# Fitting a minibinder to the surface of VapC

This site on VapC, a tRNA(fMet)-specific endonuclease from unclassified Candidatus Hydrogenedentes, poses a problem of mixed chemistry. Greasy side chains lie among charged ones and exposed stretches of backbone, so a binder has to cover hydrophobic surface without stranding polar groups away from water.

The target sequence: MKAIDTNVLVRFLVCDDADMTERARCLFEQARDKSEPLLIPTLVLLETLWVLRSSYAFSRDTIIESVKQLLVLPSVTFESYGLVRAFIHEATSASTDLADIIIGLQAKTAGAETTMTFDSKAAKSVLFTMMPL

The starting design, a 93-residue minibinder: GSSKRKARQKALLLTILIKKVKNLAKFEGDGIYTIKIKAKTKDGEEVEVEVKINPLPFEKDGEEYLFVNASIPSDISPEDAENILKQIREQLQ

Computed backbone of the complex, before any changes:
Amino acid sequence: MKAIDTNVLVRFLVCDDADMTERARCLFEQARDKSEPLLIPTLVLLETLWVLRSSYAFSRDTIIESVKQLLVLPSVTFESYGLVRAFIHEATSASTDLADIIIGLQAKTAGAETTMTFDSKAAKSVLFTMMPL
Amino acid sequence: GSSKRKARQKALLLTILIKKVKNLAKFEGDGIYTIKIKAKTKDGEEVEVEVKINPLPFEKDGEEYLFVNASIPSDISPEDAENILKQIREQLQ
Repeated sequence: MKAIDTNVLVRFLVCDDADMTERARCLFEQARDKSEPLLIPTLVLLETLWVLRSSYAFSRDTIIESVKQLLVLPSVTFESYGLVRAFIHEATSASTDLADIIIGLQAKTAGAETTMTFDSKAAKSVLFTMMPL
Repeated sequence: GSSKRKARQKALLLTILIKKVKNLAKFEGDGIYTIKIKAKTKDGEEVEVEVKINPLPFEKDGEEYLFVNASIPSDISPEDAENILKQIREQLQ
């Protein structure tokens, strides 16, 4: 089983470089044909969410939909399907930044009761607690 | 070398799952496609736009699907997104 990095995943999703997108597509097609899905590590998912929002200015809803559709695609598998499903649920029911949702969910999975933050926007999520003051 | 890196143009990413596609074979082995669709700008003007798509066919539970990534210009009306999806589906089926 092989994993992919953020650039491979972004090239597959965004279609902004014909050569790189075609090479990524061939890799995804081979994974489908061999029934050997490509692993998307949680860190790659996190970085991808940040890149799509910050570098490409894609809408929140577009990014969420892309992740939902990746769940169905047999070419890929996720490090934690439970985390990805929880991410989709939280992202569609709240306005919390997408990367922060991943961070907060990963922290809960590791046994944290909350994640402390200086970011008042993140603290609107039940996953986070605002630093005192 | 290059003198400057070009700034990336904003685009609306559209990820579509098309169910019950009976002609999957036409999408095997091919790369990125360009299709033409009718869309409305934010000012309400109807224009024809070229959309790059990256279709990847697959089968699940005996049904055939097409996973499609598409990039469209960001000046297209959000109200028109549903119409854009319909046109992409019609051209790919």

Every structure here is computed, and every binding outcome is inferred from those models, not measured. Each design makes swaps in the binder and is compared with the reference, the best design so far.

## The central strands and nearby loops

What is the net effect of changing leucine 56 to valine and phenylalanine 67 to tryptophan? A loss in predicted binding. In the reference, both side chains rest against the target's Phe12 and Leu73. Shrinking one and enlarging the other may spoil that shared fit, but the design cannot be placed reliably on the target.

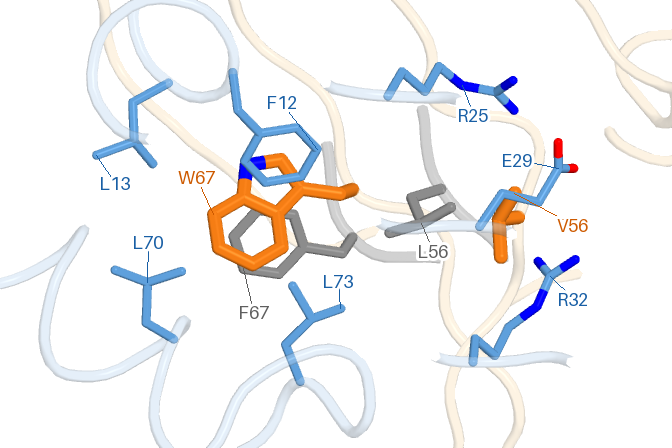
Leucine 56 to valine and phenylalanine 67 to tryptophan, overlaid on the reference pose, with old side chains gray, new ones orange and target residues, including Phe12 and Leu73, blue. Throughout, dashed lines are the polar contacts of just the one model drawn; the discussion ignores those that don't recur across predictions.

Does a design with glutamate 28 to leucine and leucine 56 to methionine bind less well? Yes, it is predicted to. The binder's Glu28 forms a salt bridge with target Arg32, although it also lies near the like-charged target Glu29. Leucine can neither repel the one nor pair with the other. With no dependable model of the complex, that change cannot be separated from the more flexible methionine.

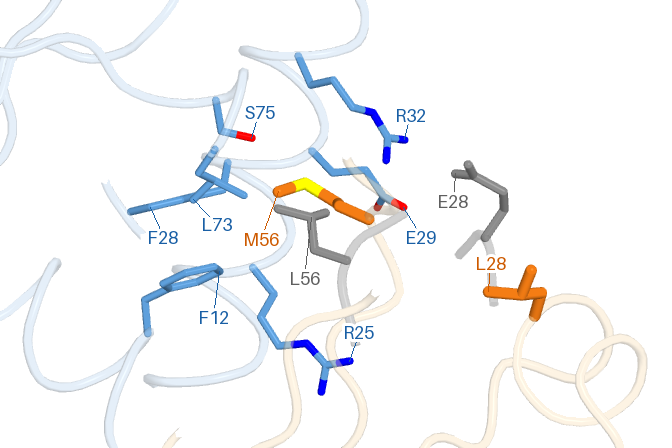
Glutamate 28 to leucine and leucine 56 to methionine, with target Phe12, Glu29 and Arg32.

Weaker or stronger: the binder with phenylalanine 27 to tyrosine and isoleucine 53 to valine? Much stronger in the prediction, and this becomes the reference. The binder's Tyr27 keeps the backbone hydrogen bond to target Arg25, while position 53 has no consistent contact before or after. Elsewhere, binder Ser71 gains packing against target Phe58, and binder Leu13 loses it against target Thr62. These small shifts do not explain so large a gain.

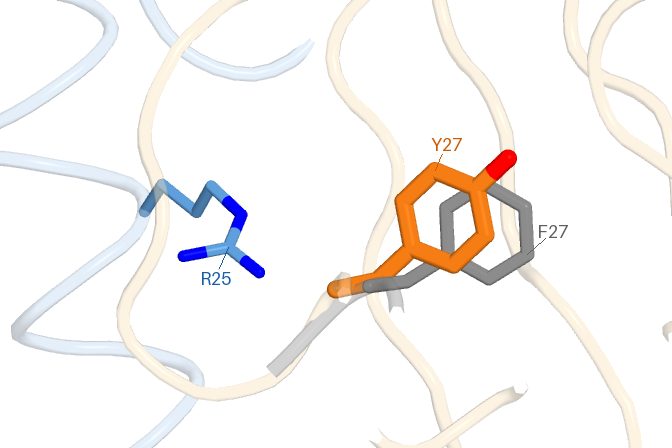
Phenylalanine 27 to tyrosine, beside target Arg25.

## The first strand and its surroundings

What is the net effect of glutamine 9 to glycine with leucine 12 to tryptophan? A large predicted loss. The binder's Gln9 lies against target Ala57, a contact that glycine gives up. Binder Leu12 only grazes target Phe58 and Thr62, and tryptophan merely brushes Phe58. A looser loop and poorly buried bulk could both contribute.

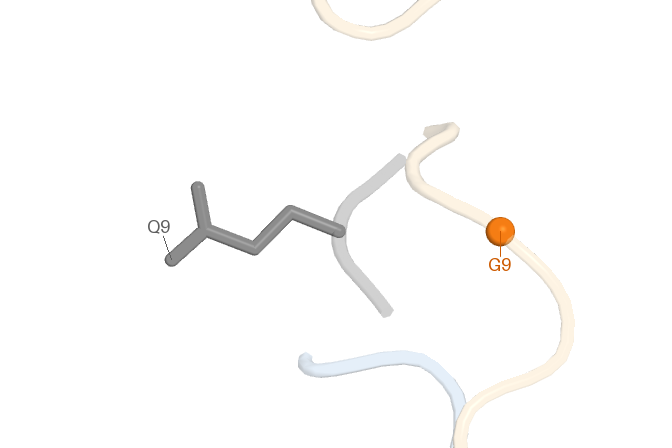
Glutamine 9 to glycine, with the old binder overlaid on the new pose and no target residue near enough to draw.

Does the binder do less well with leucine 17 to glutamine and glycine 29 to tryptophan? Yes, its computed binding is far weaker. Binder Leu17 sits against target Gln69 and Val72, and binder Gly29 makes a backbone hydrogen bond to target Glu29. No trustworthy complex emerges, but a polar amide may suit the valine poorly, and tryptophan may crowd the loop.

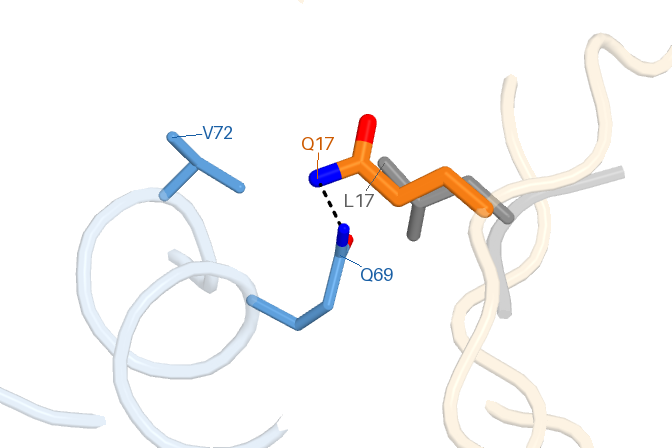
Leucine 17 to glutamine, with target Gln69 and Val72.

Weaker or stronger: leucine 17 to isoleucine together with isoleucine 35 to leucine? Stronger, as modelled, and both swaps pass into the reference. Binder Ile17 keeps a hydrophobic side chain against target Gln69 and Val72, while position 35 still makes no lasting contact. The binder's Lys52 now meets target Ala18, its Leu56 trades target Leu73 for Phe28, and its Glu28 no longer sits near the like-charged target Asp33. A subtle reseating may account for the gain, though neither swap can be credited alone.

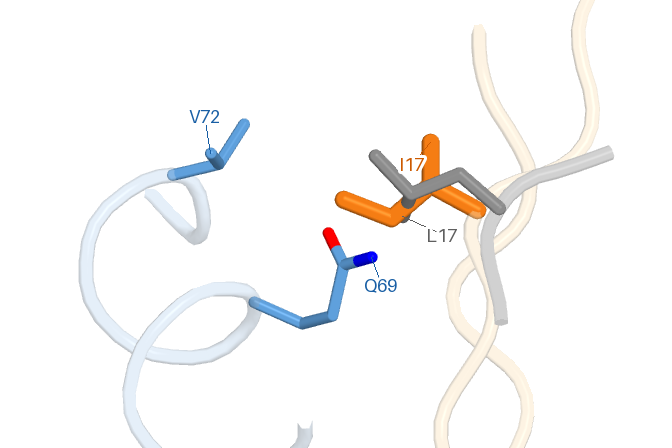
Leucine 17 to isoleucine, with target Gln69 and Val72.

## Along the target's charged helix

What is the net effect of glycine 29 to arginine and glutamate 59 to arginine? A large loss in expected binding. Binder Arg29 loses the glycine's backbone hydrogen bond to target Glu29 and only skims target Arg25. Position 59 gives up its faint touch on target Pro74. Neither arginine finds a salt bridge, despite the acidic residues on this face.

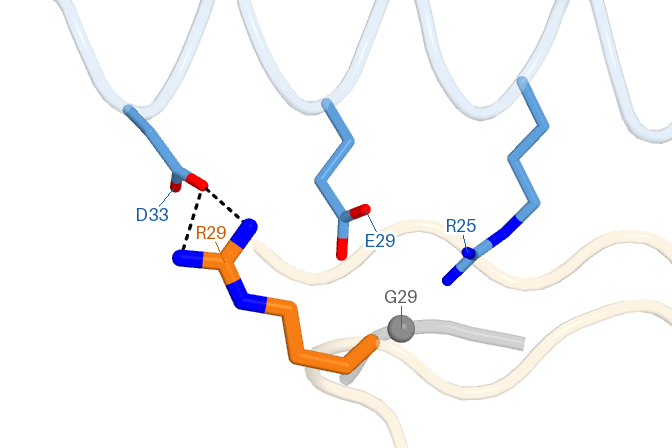
Glycine 29 to arginine, with target Arg25, Glu29 and Asp33.

Does a design with proline 57 to phenylalanine and phenylalanine 67 to tryptophan bind less well? Yes, far less well by prediction. Binder Pro57 hydrogen-bonds through its backbone to target Arg32, and binder Phe67 nestles among target Phe12, Gln69, Leu70 and Leu73. As with the earlier Trp67 design, the placement is uncertain. The larger ring may not fit, although it is never tested alone.

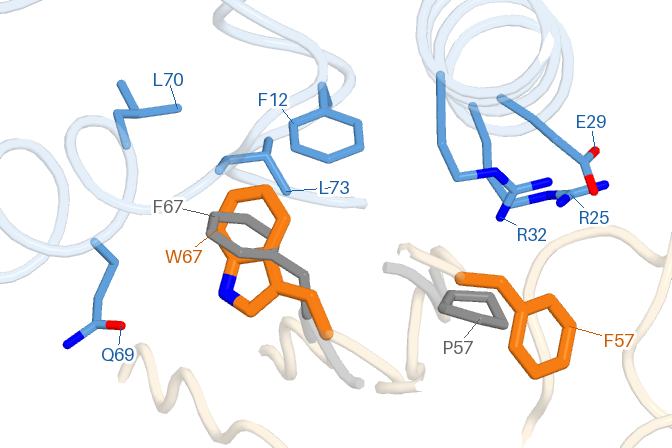
Proline 57 to phenylalanine and phenylalanine 67 to tryptophan, with target Phe12, Arg32, Leu70 and Leu73.

## Hydrophobic patches and exposed backbone

Weaker or stronger: the binder with leucine 13 to isoleucine and leucine 56 to isoleucine? Much weaker, the prediction says. Binder Leu13 reaches into a cluster of target Val14, Leu52, Phe58 and Ile63, while binder Leu56 covers target Phe12, Phe28 and Glu29. The new contacts cannot be read with confidence. Isoleucine is just as greasy but branches closer to the backbone, which suggests that shape matters here.

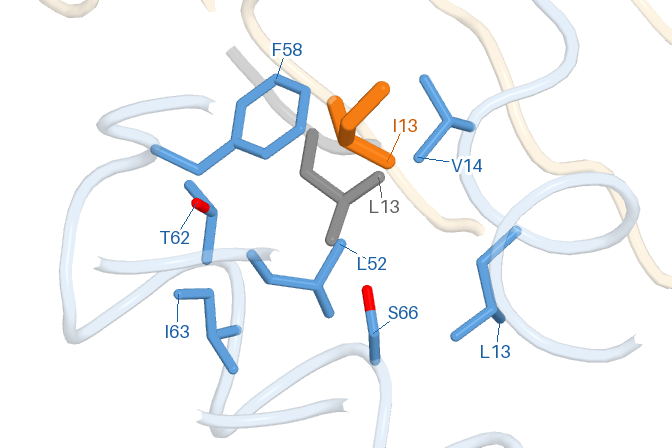
Leucine 13 to isoleucine, overlaid on the reference pose, with target Val14, Leu52, Phe58 and Ile63.

What is the net effect of leucine 13 to proline and asparagine 69 to serine? A steep fall in predicted binding. Binder Pro13 retains target Val14 and Phe58 but loses Leu52 and Ile63. Binder Ser69 keeps the hydrogen bond to the backbone of target Phe12, though not the packing against that residue. The binder's Thr15 and Ile17 also lose packing, as might happen if proline distorts their strand.

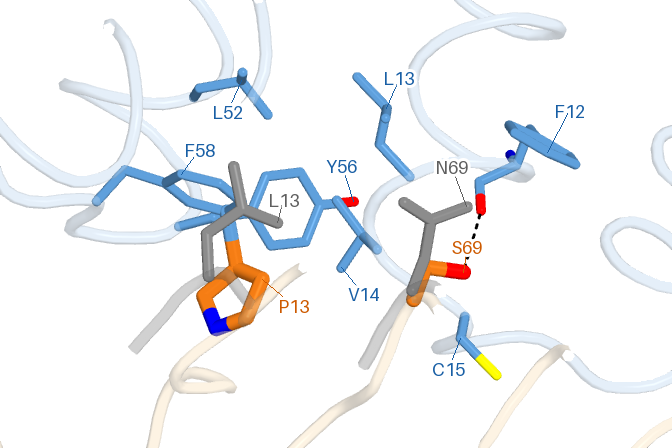
Leucine 13 to proline and asparagine 69 to serine, with target Phe12, Val14, Leu52 and Phe58.

Does the binder do less well with lysine 52 to tryptophan and asparagine 69 to methionine? Yes, modelled binding drops sharply. In the reference, binder Lys52 leans on target Ala18, and binder Asn69 hydrogen-bonds to the backbone of target Phe12. Methionine's side chain cannot donate such a bond, a plausible cost, but there is no convincing complex to inspect.

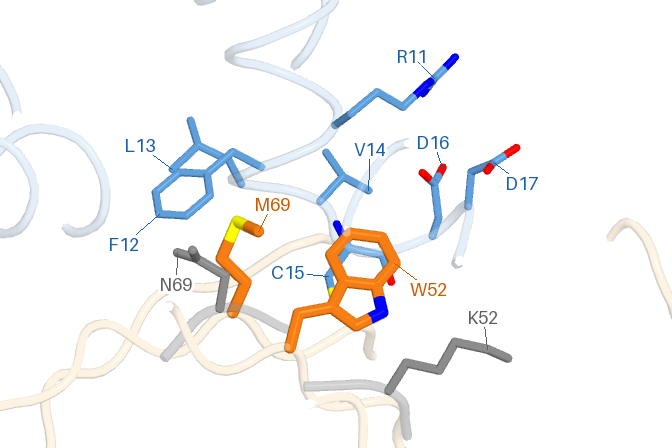
Lysine 52 to tryptophan and asparagine 69 to methionine, overlaid on the reference pose, with target Phe12, Leu13 and Cys15.

Weaker or stronger: leucine 13 to isoleucine with leucine 56 to phenylalanine? Far weaker, as computed. Binder Phe56 keeps the leucine's partners and adds target Arg25, Arg32 and Leu73, but binder Ile13 holds only target Phe58 from its cluster. The binder's Lys52 and Lys60 also lose their packing on target Ala18 and Val72, respectively. Wider contact in one place apparently fails to repay the losses elsewhere, and the ring may itself shift the binder.

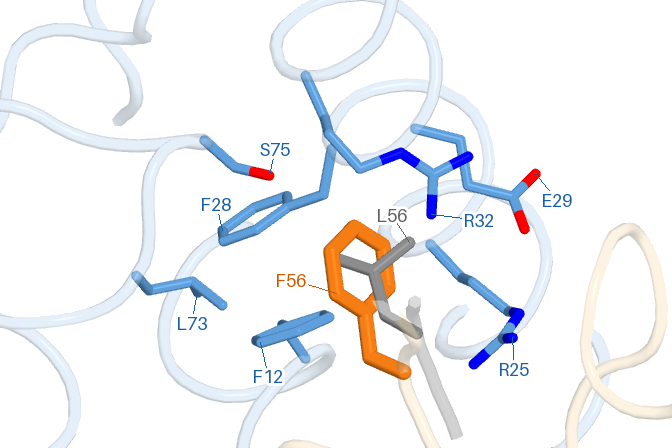
Leucine 56 to phenylalanine, with target Phe12, Arg25, Phe28, Glu29, Arg32 and Leu73.

## Loops and edges of the interface

What is the net effect of alanine 7 to arginine and isoleucine 32 to asparagine? A large predicted loss. Position 7 loses a glancing touch on target Ser55. Binder Asn32 exchanges the isoleucine's packing on target Thr21 and Glu22 for a hydrogen bond to the backbone of target Ala18, which binder Lys52 no longer covers. The new bond may be worth less than the packing it replaces.

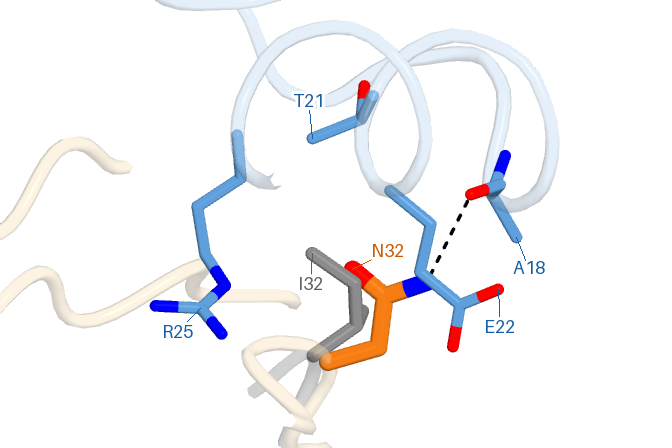
Isoleucine 32 to asparagine, with target Ala18, Thr21 and Glu22.

Does a design with asparagine 54 to threonine and lysine 60 to glutamate bind less well? Yes, it is expected to bind far less well. Binder Asn54 hydrogen-bonds to the backbone of target Phe12 and fits against target Cys15 and Thr21, while binder Lys60 lies on target Val72. Threonine may be too short for that bond, but the design's position on the target is unresolved.

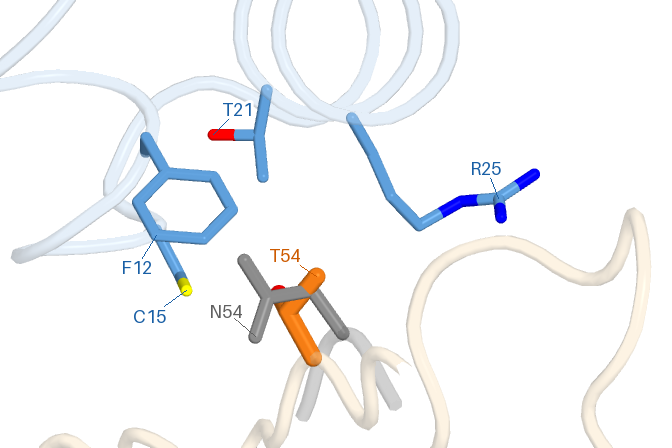
Asparagine 54 to threonine, with target Phe12, Cys15 and Thr21.

Weaker or stronger: the binder with leucine 13 to proline and isoleucine 32 to leucine? Much weaker in the model. Binder Pro13 keeps only target Phe58, and binder Leu32 shifts from target Glu22 to Ala18 while retaining Thr21. Other packing goes too, including binder Leu56 on target Phe28. The poorly filled cluster around position 13 is again a likely contributor.

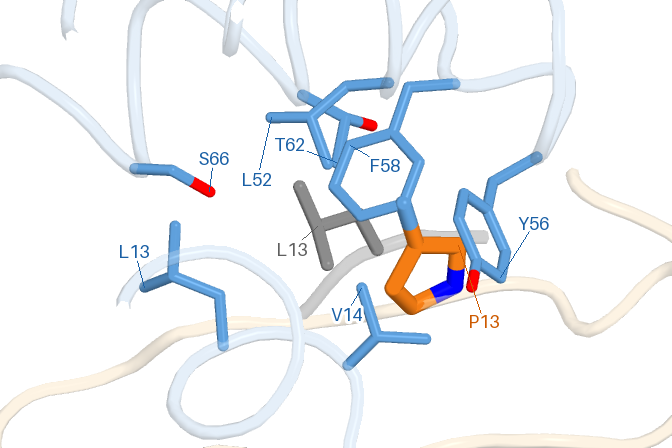
Leucine 13 to proline, with target Val14, Leu52 and Phe58.

What is the net effect of alanine 7 to serine and arginine 8 to alanine? Essentially none on predicted binding, so the reference stays. Binder Ala7 grazes target Ser55, and binder Arg8 brushes target Ser55, Tyr56 and Ala57. Neither replacement keeps a regular contact, which suggests that these touches contribute little.

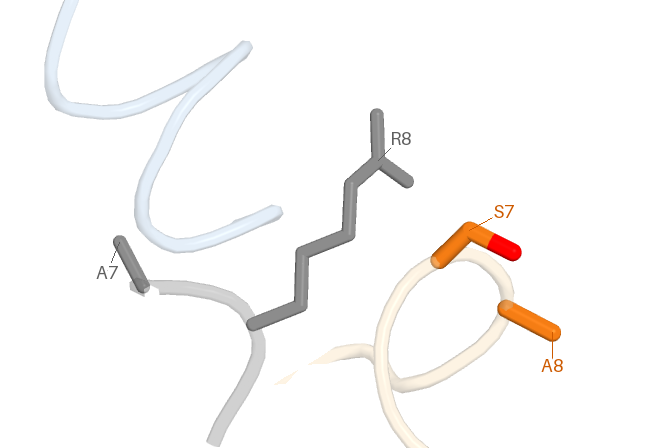
Alanine 7 to serine and arginine 8 to alanine, with the old binder overlaid on the new pose and no target residue near enough to draw.

Does the binder do less well with alanine 7 to glutamate and arginine 8 to leucine? No, it is predicted to bind about as well, and the reference is unchanged. The same light touches disappear and the pair's charge turns from positive to negative, so this edge seems tolerant of quite different chemistry.

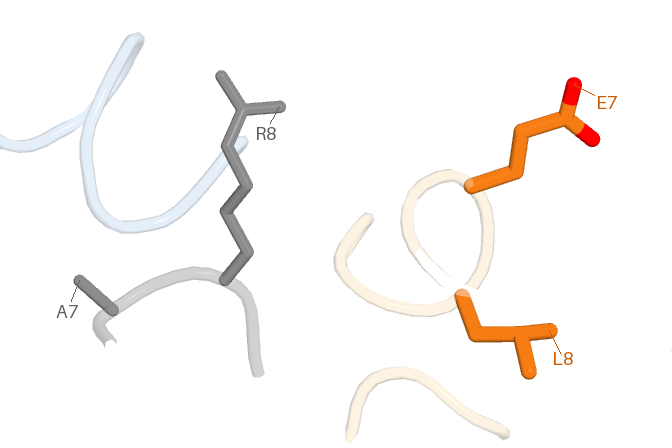
Alanine 7 to glutamate and arginine 8 to leucine, with the old binder overlaid on the new pose and no target residue within drawing range.

## What this surface asks of a binder

The best design overall carries phenylalanine 27 to tyrosine, isoleucine 53 to valine, leucine 17 to isoleucine and isoleucine 35 to leucine. It is predicted to bind far better than the start, and its interface is modelled with confidence.

Its sequence: GSSKRKARQKALLLTIIIKKVKNLAKYEGDGIYTLKIKAKTKDGEEVEVEVKVNPLPFEKDGEEYLFVNASIPSDISPEDAENILKQIREQLQ

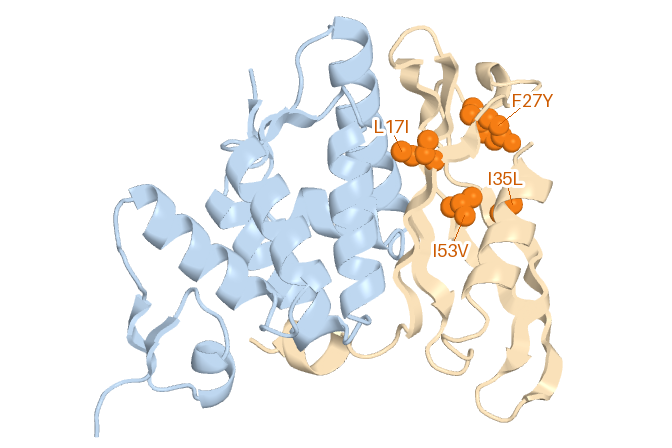
The whole final complex, with the target pale blue, the binder pale orange and the side chains that differ from the start as orange spheres.

The predictions favor hydrophobic side chains of particular shapes. On the binder, that means leucine at 13 for the target's Val14, Leu52, Phe58 and Ile63, and leucine at 56 and phenylalanine at 67 around target Phe12. Isoleucine suits position 17 against target Val72, and position 32 against target Thr21 and Glu22.

They also favor compact polar groups facing exposed backbone: binder Asn54 and Asn69 at target Phe12, and binder Ser71 at target Val14. Along the charged helix, the backbones of binder Tyr27, Gly29, Pro55 and Pro57 engage target Arg25, Glu29 and Arg32, and binder Glu28 adds a salt bridge.

Because the swaps come in pairs, lessons about single positions remain inferences. Still, the models argue against proline or isoleucine at binder position 13, bulk at 29, tryptophan at 67, and replacing Leu56 or either of those asparagines. Positions 7 and 8 appear to offer more freedom. The predicted gains come from conservative swaps that leave the main hydrophobic anchors and backbone hydrogen bonds in place.